Client: My target is a bacterial polymerase nucleotidyl transferase domain-containing protein: MMTNQAITQQIVDYFKTQPVVKVWIFGSYARGEENAQSDVDLLIQFDHSTPIGLFSFVRMHRELEERLGRKVDLVEEGTLRPAAAAAAAKDLKIIYERGA

The starting design is an antibody Fv: VH: QVQLVESGGGVVRPGRSLRLSCAASGFTVSGFYMNWVRQAPGKGLEWVAYISAIRGYTYYRDSVKGRFTISRDDSKNTLYLQMNSLRTEDTAVYYCARNPDYSGSRGDEDEGKSVWGLGTTVTVSS VL: DIVMTQSPLSLSVTPGEPASISCRSSQSLESSSGLNGLDWYLQKPGHSPQLLIYLTSDRASGVPDRFSGSGSGTEYTLKISRVEAEDVGVYYCMQMFTDTQTFGQGTKLEIK

Predicted starting complex, target first:
């Protein structure tokens, strides 16, 4: 089982090559409460200057799940319903930001 | 039951406008990539436009850019196609279609599941 | 501008026999990681299209295992291991690799 630190580094390394400017982790991984069956919950912000089509999103999701060897809940920033956004806000943690 | 129902088709002269509607039930339209696909009489399928899940980015085939607008009203769970400056070559059956959830992020029930309406006919003739 | 070319355009098959439909794209539909953005649809006579295969090889919900898809790059194939009467219709490949979508021209499958 990869450590939380190792999973985070894999996520960062992946998104460095993608049209993504910011990544947050939330849920059990952000709280340090994950187990071997936990999903990785990610919120991403796309590069606004780059249009993102259906295939690009599908590809990122499939490639990342393959890289991490576990289920990923990949969510575009600004798309959570208010209640879900409020819940996620309690444990959101920035793990990647382009040029930071 | 997951269902899409198109309406708003009709017979119009070139240069006129029509608005097609696609009412969805059994799922939330904003959670999926939603398409309009058309089929001229005796011809193959031709993709027209889609609107992306959630943020609503829109994409169009070149021949309809500037004339057609895809949109949705989340409060009515309805997809629209506003068709302006209609031409005879726009004559077709117009289908509303939901792309599958290719990744399973919305759950197993939606993965690999595409949904199509029965279509609505638009005839543009002088 | 991606062009999708199917062959054959028409196919007449004896029930129980296999069938194979090819789809060629004017440019690669394959990502650097090997994911291929090509779907297959069937439109039965008098019906709306239905998804058969997505992402080249994944069967859609409820599609029998006699349907299979393969391919990469610019060459894709749909195979039916044993054609049944219910398989009659027009088969379309569709690229979803770019920001837009493009259907092939269709392949009509008929029973002899």
């Amino acid at each position: 089982m990869m450590t939380n630190q190792a999973i985070t580094q894999q996520i960062v390394d992946y998104f460095k090559t993608q049209p993504v400017v910011k990544v947050w982790i939330f849920g059990s991984y952000a709280r340090g409460e994950e187990n071997a069956q936990s999903d990785v919950d990610l919120l991403i912000q796309f590069d606004h200057s780059t249009p993102i089509g259906l295939f690009s999103f599908v590809r990122m999701h499939r490639e990342l799940e393959e890289r991490l060897g576990r289920k990923v809940d990949l969510v575009e920033e600004g798309t959570l319903r208010p209640a879900a956004a409020a819940a996620a806000a309690k444990d959101l943690k920035i793990i990647y930001e382009r040029g930071a | 039951q997951v269902q899409l129902v198109e309406s708003g088709g009709g017979v119009v002269r070139p240069g006129r406008s029509l608005r097609l509607s696609c009412a969805a039930s059994g799922f939330t339209v904003s959670g999926f990539y939603m398409n309009w696909v058309r089929q001229a009489p005796g011809k193959g399928l031709e993709w027209v436009a889609y609107i992306s899940a959630i943020r609503g980015y829109t994409y169009y085939r070149d021949s309809v850019k500037g004339r057609f607008t895809i949109s949705r009203d989340d409060s009515k769970n309805t997809l629209y196609l506003q068709m302006n400056s209609l031409r005879t070559e726009d004559t077709a059956v117009y289908y509303c279609a939901r792309n599958p959830d290719y990744s399973g992020s919305r759950g197993d029930e939606d993965e690999g599941k595409s949904v199509w309406g029965l279509g609505t006919t638009v005839t543009v003739s002088s | 501008d991606i062009v999708m070319t199917q062959s054959p355009l028409s196919l007449s098959v004896t029930p129980g026999e296999p069938a194979s439909i090819s789809c060629r794209s004017s440019q690669s539909l394959e990502s650097s990681s090997g994911l291929n953005g090509l779907d297959w649809y069937l439109q039965k006579p008098g019906h709306s299209p239905q998804l058969l295969i997505y992402l080249t090889s994944d069967r859609a919900s409820g599609v029998p295992d006699r349907f299979s898809g393969s391919g990469s790059g610019t060459e894709y194939t749909l195979k039916i291991s044993r054609v049944e009467a219910e398989d009659v219709g027009v088969y379309y490949c569709m690229q979803m690799f770019t920001d837009t979508q493009t259907f092939g021209q269709g392949t009509k499958l008929e029973i002899k």

How does it sit?

Consultant: All structures and outcomes here are computed predictions, unchecked by experiment. Numbering runs sequentially along each chain, without an antibody scheme.

The Fv gathers around the target's hydrophobic helix residues L54, F55 and V58. Heavy-chain Y33, N99 and Y102 meet L54, light-chain S31, L35 and F97 meet F55, and light-chain M96 touches both. Salt bridges join heavy-chain R55 to target E76 and light-chain D58 to target R62.

Client: Is the first trial, heavy-chain Y33->M, good or bad for binding?

Consultant: Neither, as predicted. Methionine at this CDR-H1 position keeps the contact with target L54 and gives up G53 at no evident cost.

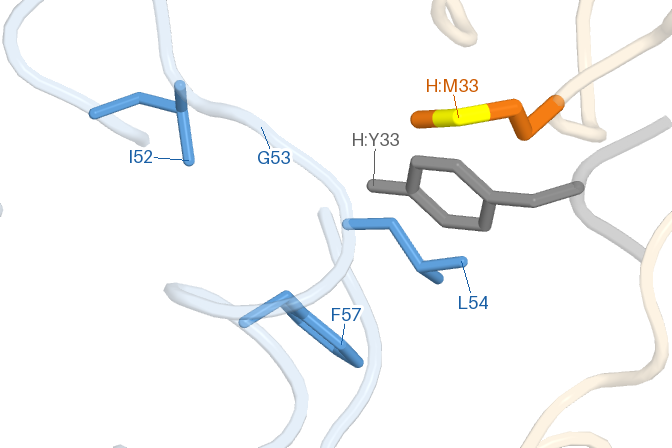
Heavy-chain Y33->M near target I52, G53, L54 and F57, with the old side chain gray, the new orange and the target blue. These views use one predicted model apiece and draw its polar contacts as dashes; the discussion ignores those that don't recur across predictions.

Client: Would heavy-chain Y33->H outcompete the working design?

Consultant: Plausibly not; they are modelled as evenly matched. Histidine also retains only target L54, suggesting that several side chains can cover it. Tyrosine stays.

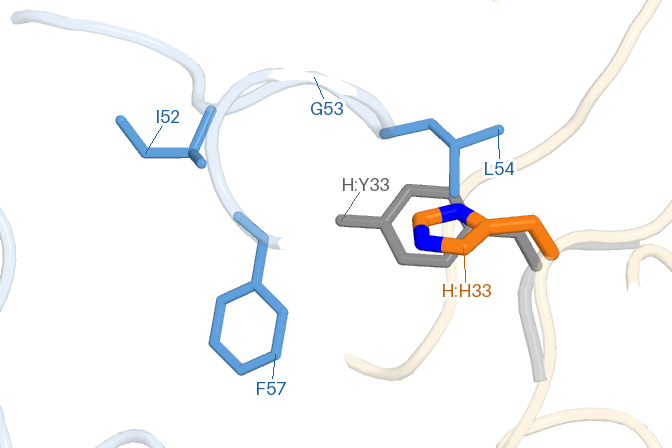
Heavy-chain Y33->H near target G53 and L54.

Client: Briefly, what is the expected effect of light-chain M96->F?

Consultant: It is expected to enhance binding. Both residues reach from CDR-L3 to target L54 and F55, but a rigid aromatic ring probably fits that hydrophobic pair more snugly than flexible methionine. This becomes the working design.

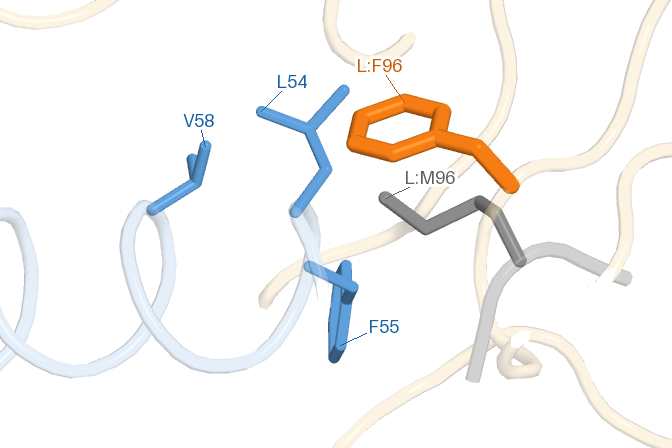
Light-chain M96->F near target L54, F55 and V58.

Client: What is the binding consequence of heavy-chain Y102->Q?

Consultant: None, by prediction. This CDR-H3 residue trades target L54 and V58 for F57. Heavy-chain Y50 gains a hydrogen bond to the target backbone while heavy-chain S105 loses one, so the changes may cancel. The mutation is dropped.

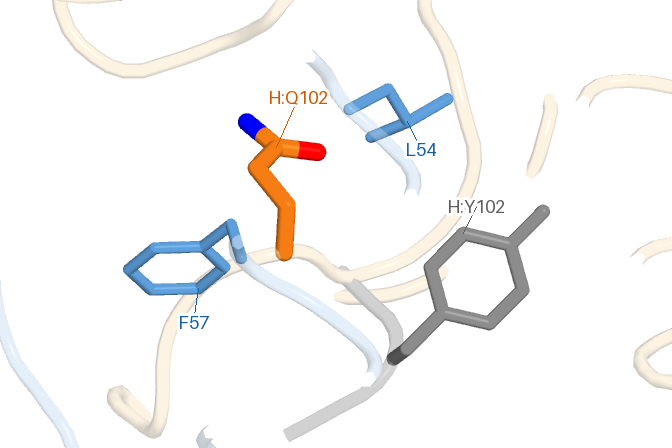
Heavy-chain Y102->Q near target L54 and F57, with the old binder overlaid on the new pose.

Client: Which direction does binding move with heavy-chain A53->Q / light-chain D58->E?

Consultant: Upward, in the predictions. In CDR-H2, alanine only grazes target E76 and T79, whereas the longer glutamine rests against both and hydrogen-bonds to E76. Light-chain E58 preserves the salt bridge to target R62, and heavy-chain Y50 picks up a bond to target L54's backbone. Both mutations carry forward, though neither can be credited alone.

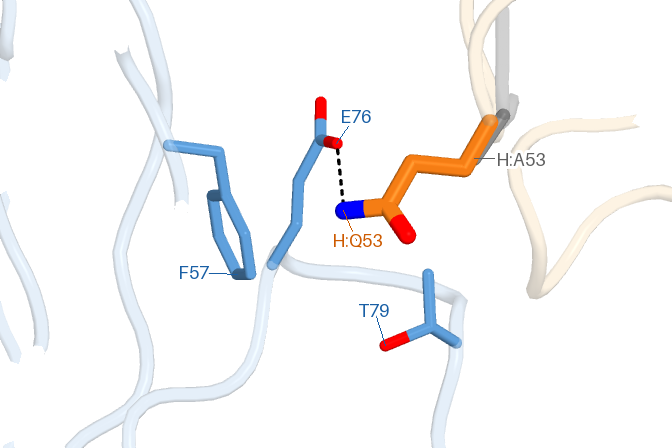
Heavy-chain A53->Q near target F57, E76 and T79.

Client: Good or bad: heavy-chain R55->H / R106->H?

Consultant: Predicted to be neither. Heavy-chain H55 keeps a hydrogen bond to target H48 and adds one to E76, while heavy-chain H106 bonds to target T79's backbone. Heavy-chain I54 loses contact with target E76, perhaps offsetting those gains. Both arginines stay.

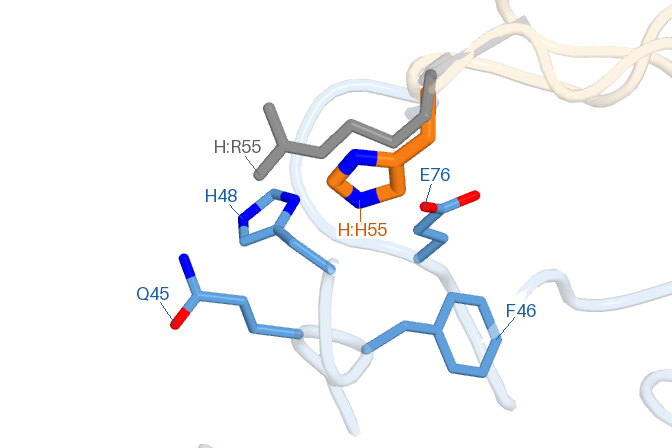
Heavy-chain R55->H near target H48 and E76.

Client: Would heavy-chain Q53->Y / light-chain L35->W outcompete the working design?

Consultant: No, it is predicted to lose. Tyrosine leaves target E76 and T79 for F57, and neighbouring heavy-chain I54 loses target G78 and T79. In CDR-L1, tryptophan touches the same target residues as leucine. Extra bulk may unsettle the fit, but either mutation could be responsible, and neither is kept.

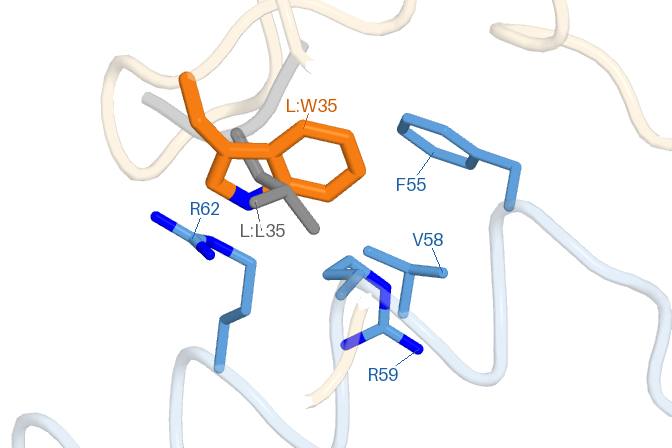
Light-chain L35->W near target F55, V58, R59 and R62.

Client: What effect should I expect from heavy-chain D108->Q?

Consultant: No effect is expected. Neither side chain makes a lasting target contact from this CDR-H3 position, which probably explains why the charge matters little. Aspartate stays.

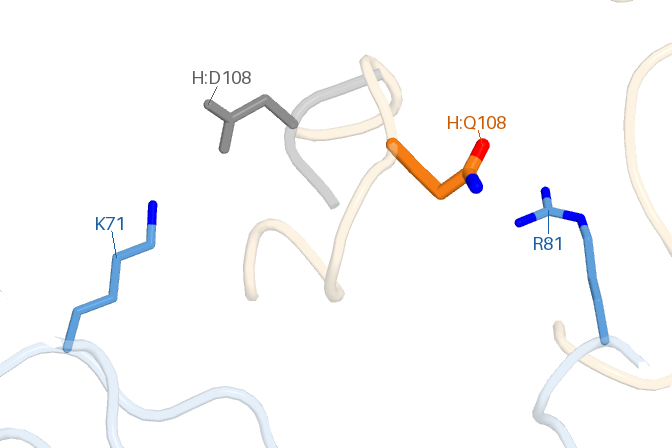
Heavy-chain D108->Q with target K71 and R81.

Client: A verdict on the consequence of heavy-chain S103->G?

Consultant: None, as modelled. Serine lies against target H61, while glycine merely brushes H61, R62 and E65. That small side chain seems to contribute little, and the working design is unchanged.

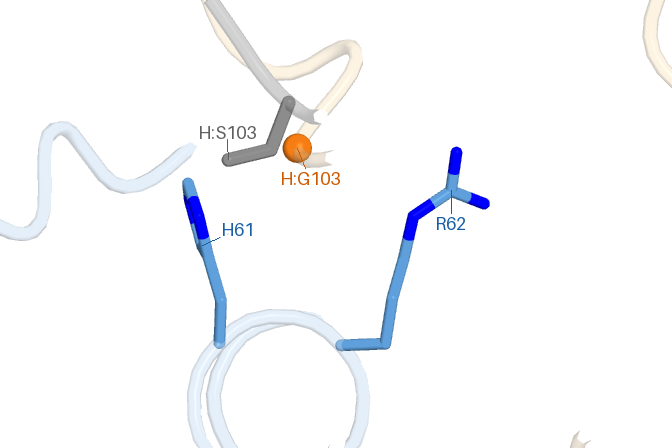
Heavy-chain S103->G near target H61 and R62.

Client: Which way does binding move with heavy-chain I54->L / light-chain F96->R?

Consultant: Sharply downward, by prediction. Arginine all but loses target L54 and F55, and heavy-chain Y50 loses its bond to the target backbone. The new leucine keeps target E76 and G78 but not T79. Placing a charge against the hydrophobic patch is the likelier cause, although this trial cannot separate the two. Both are discarded.

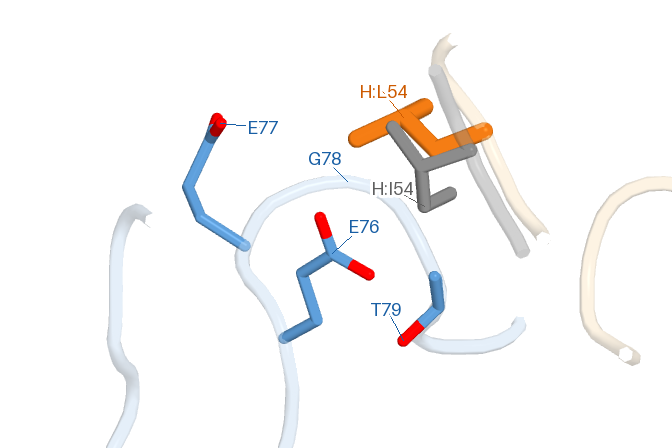
Heavy-chain I54->L near target E76, G78 and T79.

Client: Is heavy-chain R55->K good or bad?

Consultant: Neither, the predictions say. Lysine keeps the positive charge and still leans on target H48, but without arginine's hydrogen bond, which therefore looks dispensable. Arginine remains.

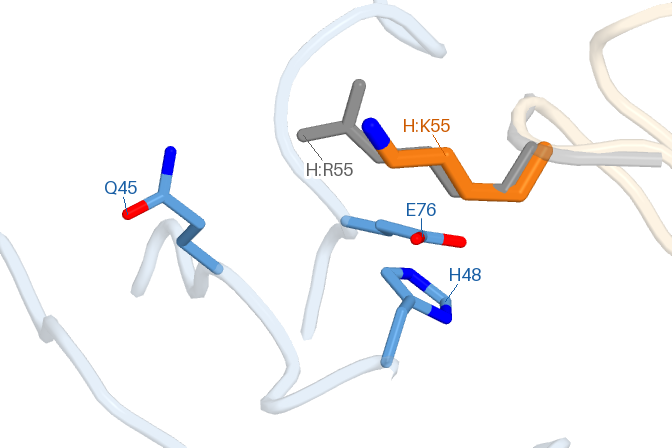
Heavy-chain R55->K near target Q45, H48 and E76.

Client: Would heavy-chain Q53->N / R55->G beat the working design?

Consultant: Plausibly not; their predicted binding is about equal. The shorter asparagine keeps target T79 but loses E76, glycine lets go of H48, and heavy-chain D110 loses its salt bridge to target R81. The contacts do not explain why these losses cost so little. Neither mutation is adopted.

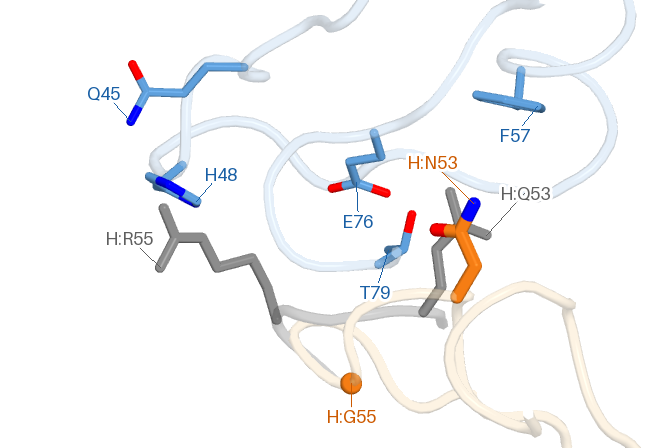
Heavy-chain Q53->N / R55->G near target H48, E76 and T79.

Client: For my report, what is the expected effect of heavy-chain Y102->L / D110->S?

Consultant: Binding is expected to hold steady. Leucine gives up target L54 and V58, and its backbone bonds to H61 instead of R62. Serine loses the salt bridge to target R81, but heavy-chain E111 takes it over, and heavy-chain S103 gains contact with target L74. CDR-H3 appears able to compensate. The working design stands.

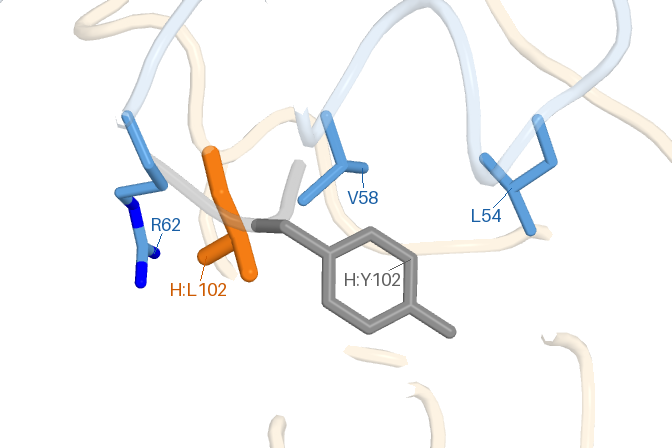
Heavy-chain Y102->L near target L54, V58 and R62.

Client: Describe the consequence of heavy-chain I54->A.

Consultant: Improvement, as predicted. Isoleucine touches target E76, G78 and T79, whereas alanine keeps only E76, so contacts alone do not explain the gain. A small side chain may let CDR-H2 settle more easily against this polar stretch. Alanine joins the working design.

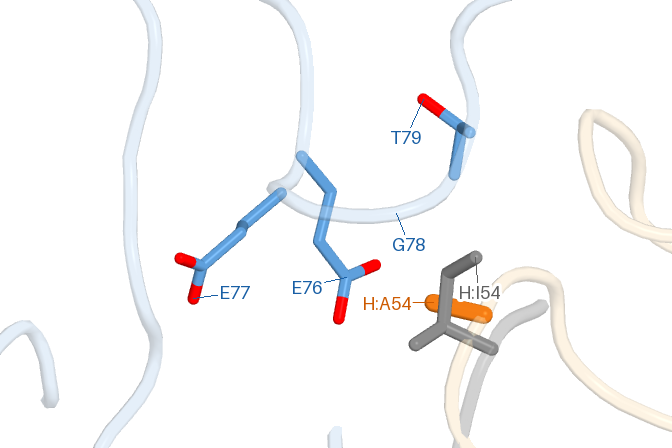
Heavy-chain I54->A near target E76, G78 and T79.

Client: Where does binding go with heavy-chain Y57->D?

Consultant: Nowhere; it is modelled as flat. Aspartate in CDR-H2 keeps target P51 but loses tyrosine's hydrogen bonds to H48. Heavy-chain Y33 gains contact with target F57, possibly compensating. Tyrosine stays.

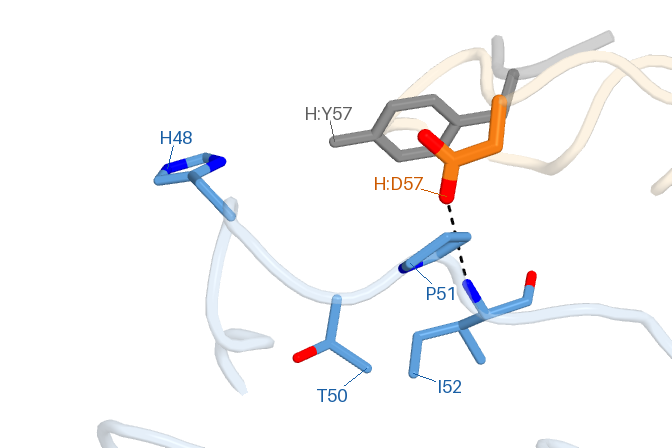
Heavy-chain Y57->D near target H48 and P51.

Client: Good or bad for binding: heavy-chain Q53->N / light-chain S31->L?

Consultant: Bad, according to the predictions. Asparagine scarcely reaches target E76 and T79. Leucine keeps target F55 and adds R59, but nearby light-chain S33 loses its hydrogen bond and packing with target E63. The same asparagine is tolerated in an earlier trial, which casts suspicion on leucine, though the backgrounds differ. Neither is kept.

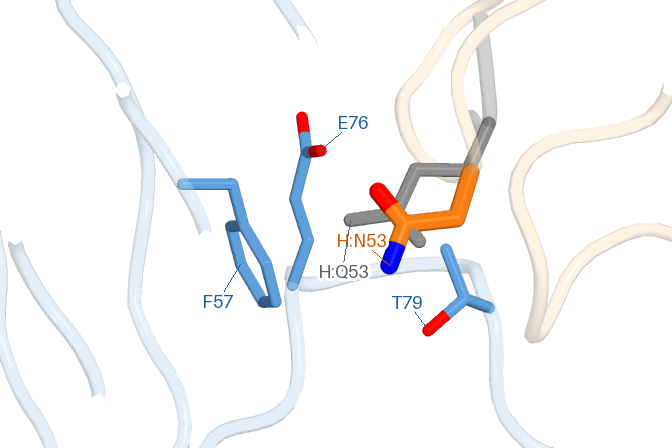
Heavy-chain Q53->N near target F57, E76 and T79.

Client: What is the short answer on heavy-chain S103->L / E111->Q?

Consultant: It is expected to enhance binding. Where serine meets only target H61, leucine spreads across V58, H61 and R62, and its backbone hydrogen-bonds to K71. Glutamine has no stable contact, and the glutamate it replaces only skims target K71.

Elsewhere, heavy-chain R55 shifts from target H48 to F46 and a salt bridge with E76, heavy-chain S105 meets target F57, and heavy-chain Y57 and Y102 each lose a hydrogen bond. Broader hydrophobic cover of the helix is a plausible cause, though leucine is not tested alone. Both mutations carry forward.

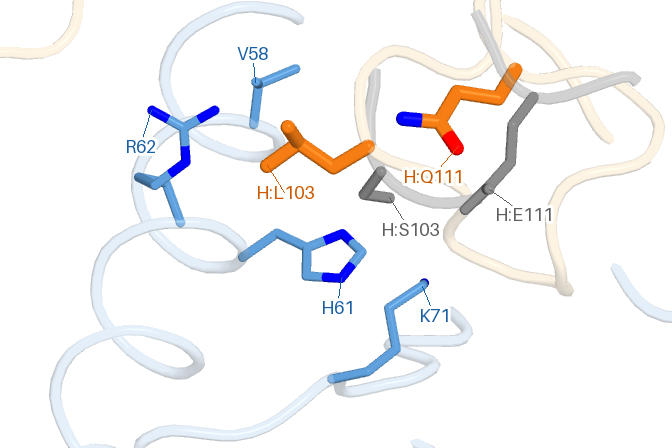
Heavy-chain S103->L / E111->Q with target V58, H61, R62 and K71.

Client: On this background, would heavy-chain Y57->D outcompete the working design?

Consultant: Plausibly not; the predictions put them level. Aspartate keeps target P51 and hydrogen-bonds to the backbone of I52 instead of H48, while heavy-chain R55 loses its salt bridge to target E76. The exchange seems roughly even, so tyrosine stays.

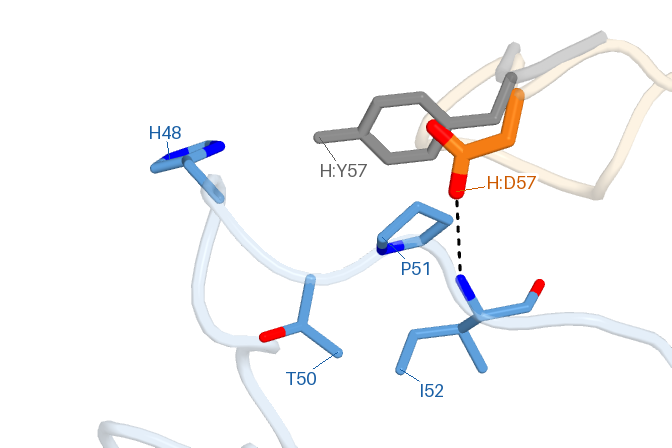
Heavy-chain Y57->D near target H48, P51 and I52.

Client: Which design is best overall?

Consultant: The one with heavy-chain A53->Q / I54->A / S103->L / E111->Q and light-chain D58->E / M96->F. It is predicted to bind far better than the start, with a confidently modelled interface. Its sequence is: VH: QVQLVESGGGVVRPGRSLRLSCAASGFTVSGFYMNWVRQAPGKGLEWVAYISQARGYTYYRDSVKGRFTISRDDSKNTLYLQMNSLRTEDTAVYYCARNPDYLGSRGDEDQGKSVWGLGTTVTVSS VL: DIVMTQSPLSLSVTPGEPASISCRSSQSLESSSGLNGLDWYLQKPGHSPQLLIYLTSERASGVPDRFSGSGSGTEYTLKISRVEAEDVGVYYCMQFFTDTQTFGQGTKLEIK

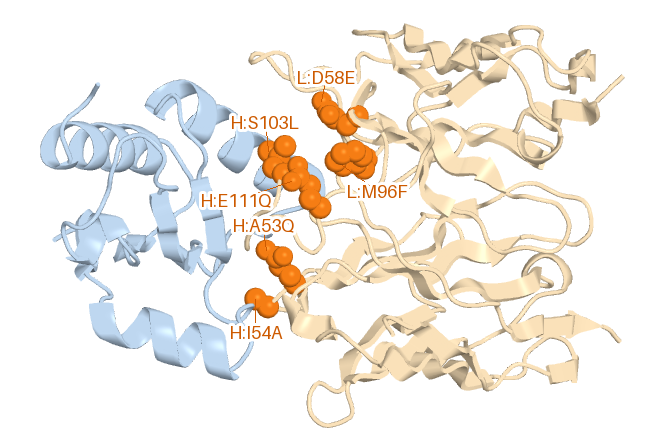
The final complex, with the target pale blue, the binder pale orange and side chains that differ from the start as orange spheres.

Client: So what does this target want from a binder?

Consultant: The predictions favor hydrophobic cover over target L54, F55 and V58. Aromatic light-chain F96 has the clearest support, with light-chain L35 and F97 on the same patch and heavy-chain L103 extending along the helix. Beside target E76, they favor a small alanine at heavy-chain 54 and, less certainly, a hydrogen-bonding glutamine at heavy-chain 53. Heavy-chain 33, 55, 57 and 102 contact the target but tolerate the replacements tried.

The cautions all come from paired mutations, so they are tentative. The predictions discourage extra bulk at heavy-chain 53 or light-chain 31 and 35, and above all a charge at light-chain 96, facing the target's hydrophobic patch.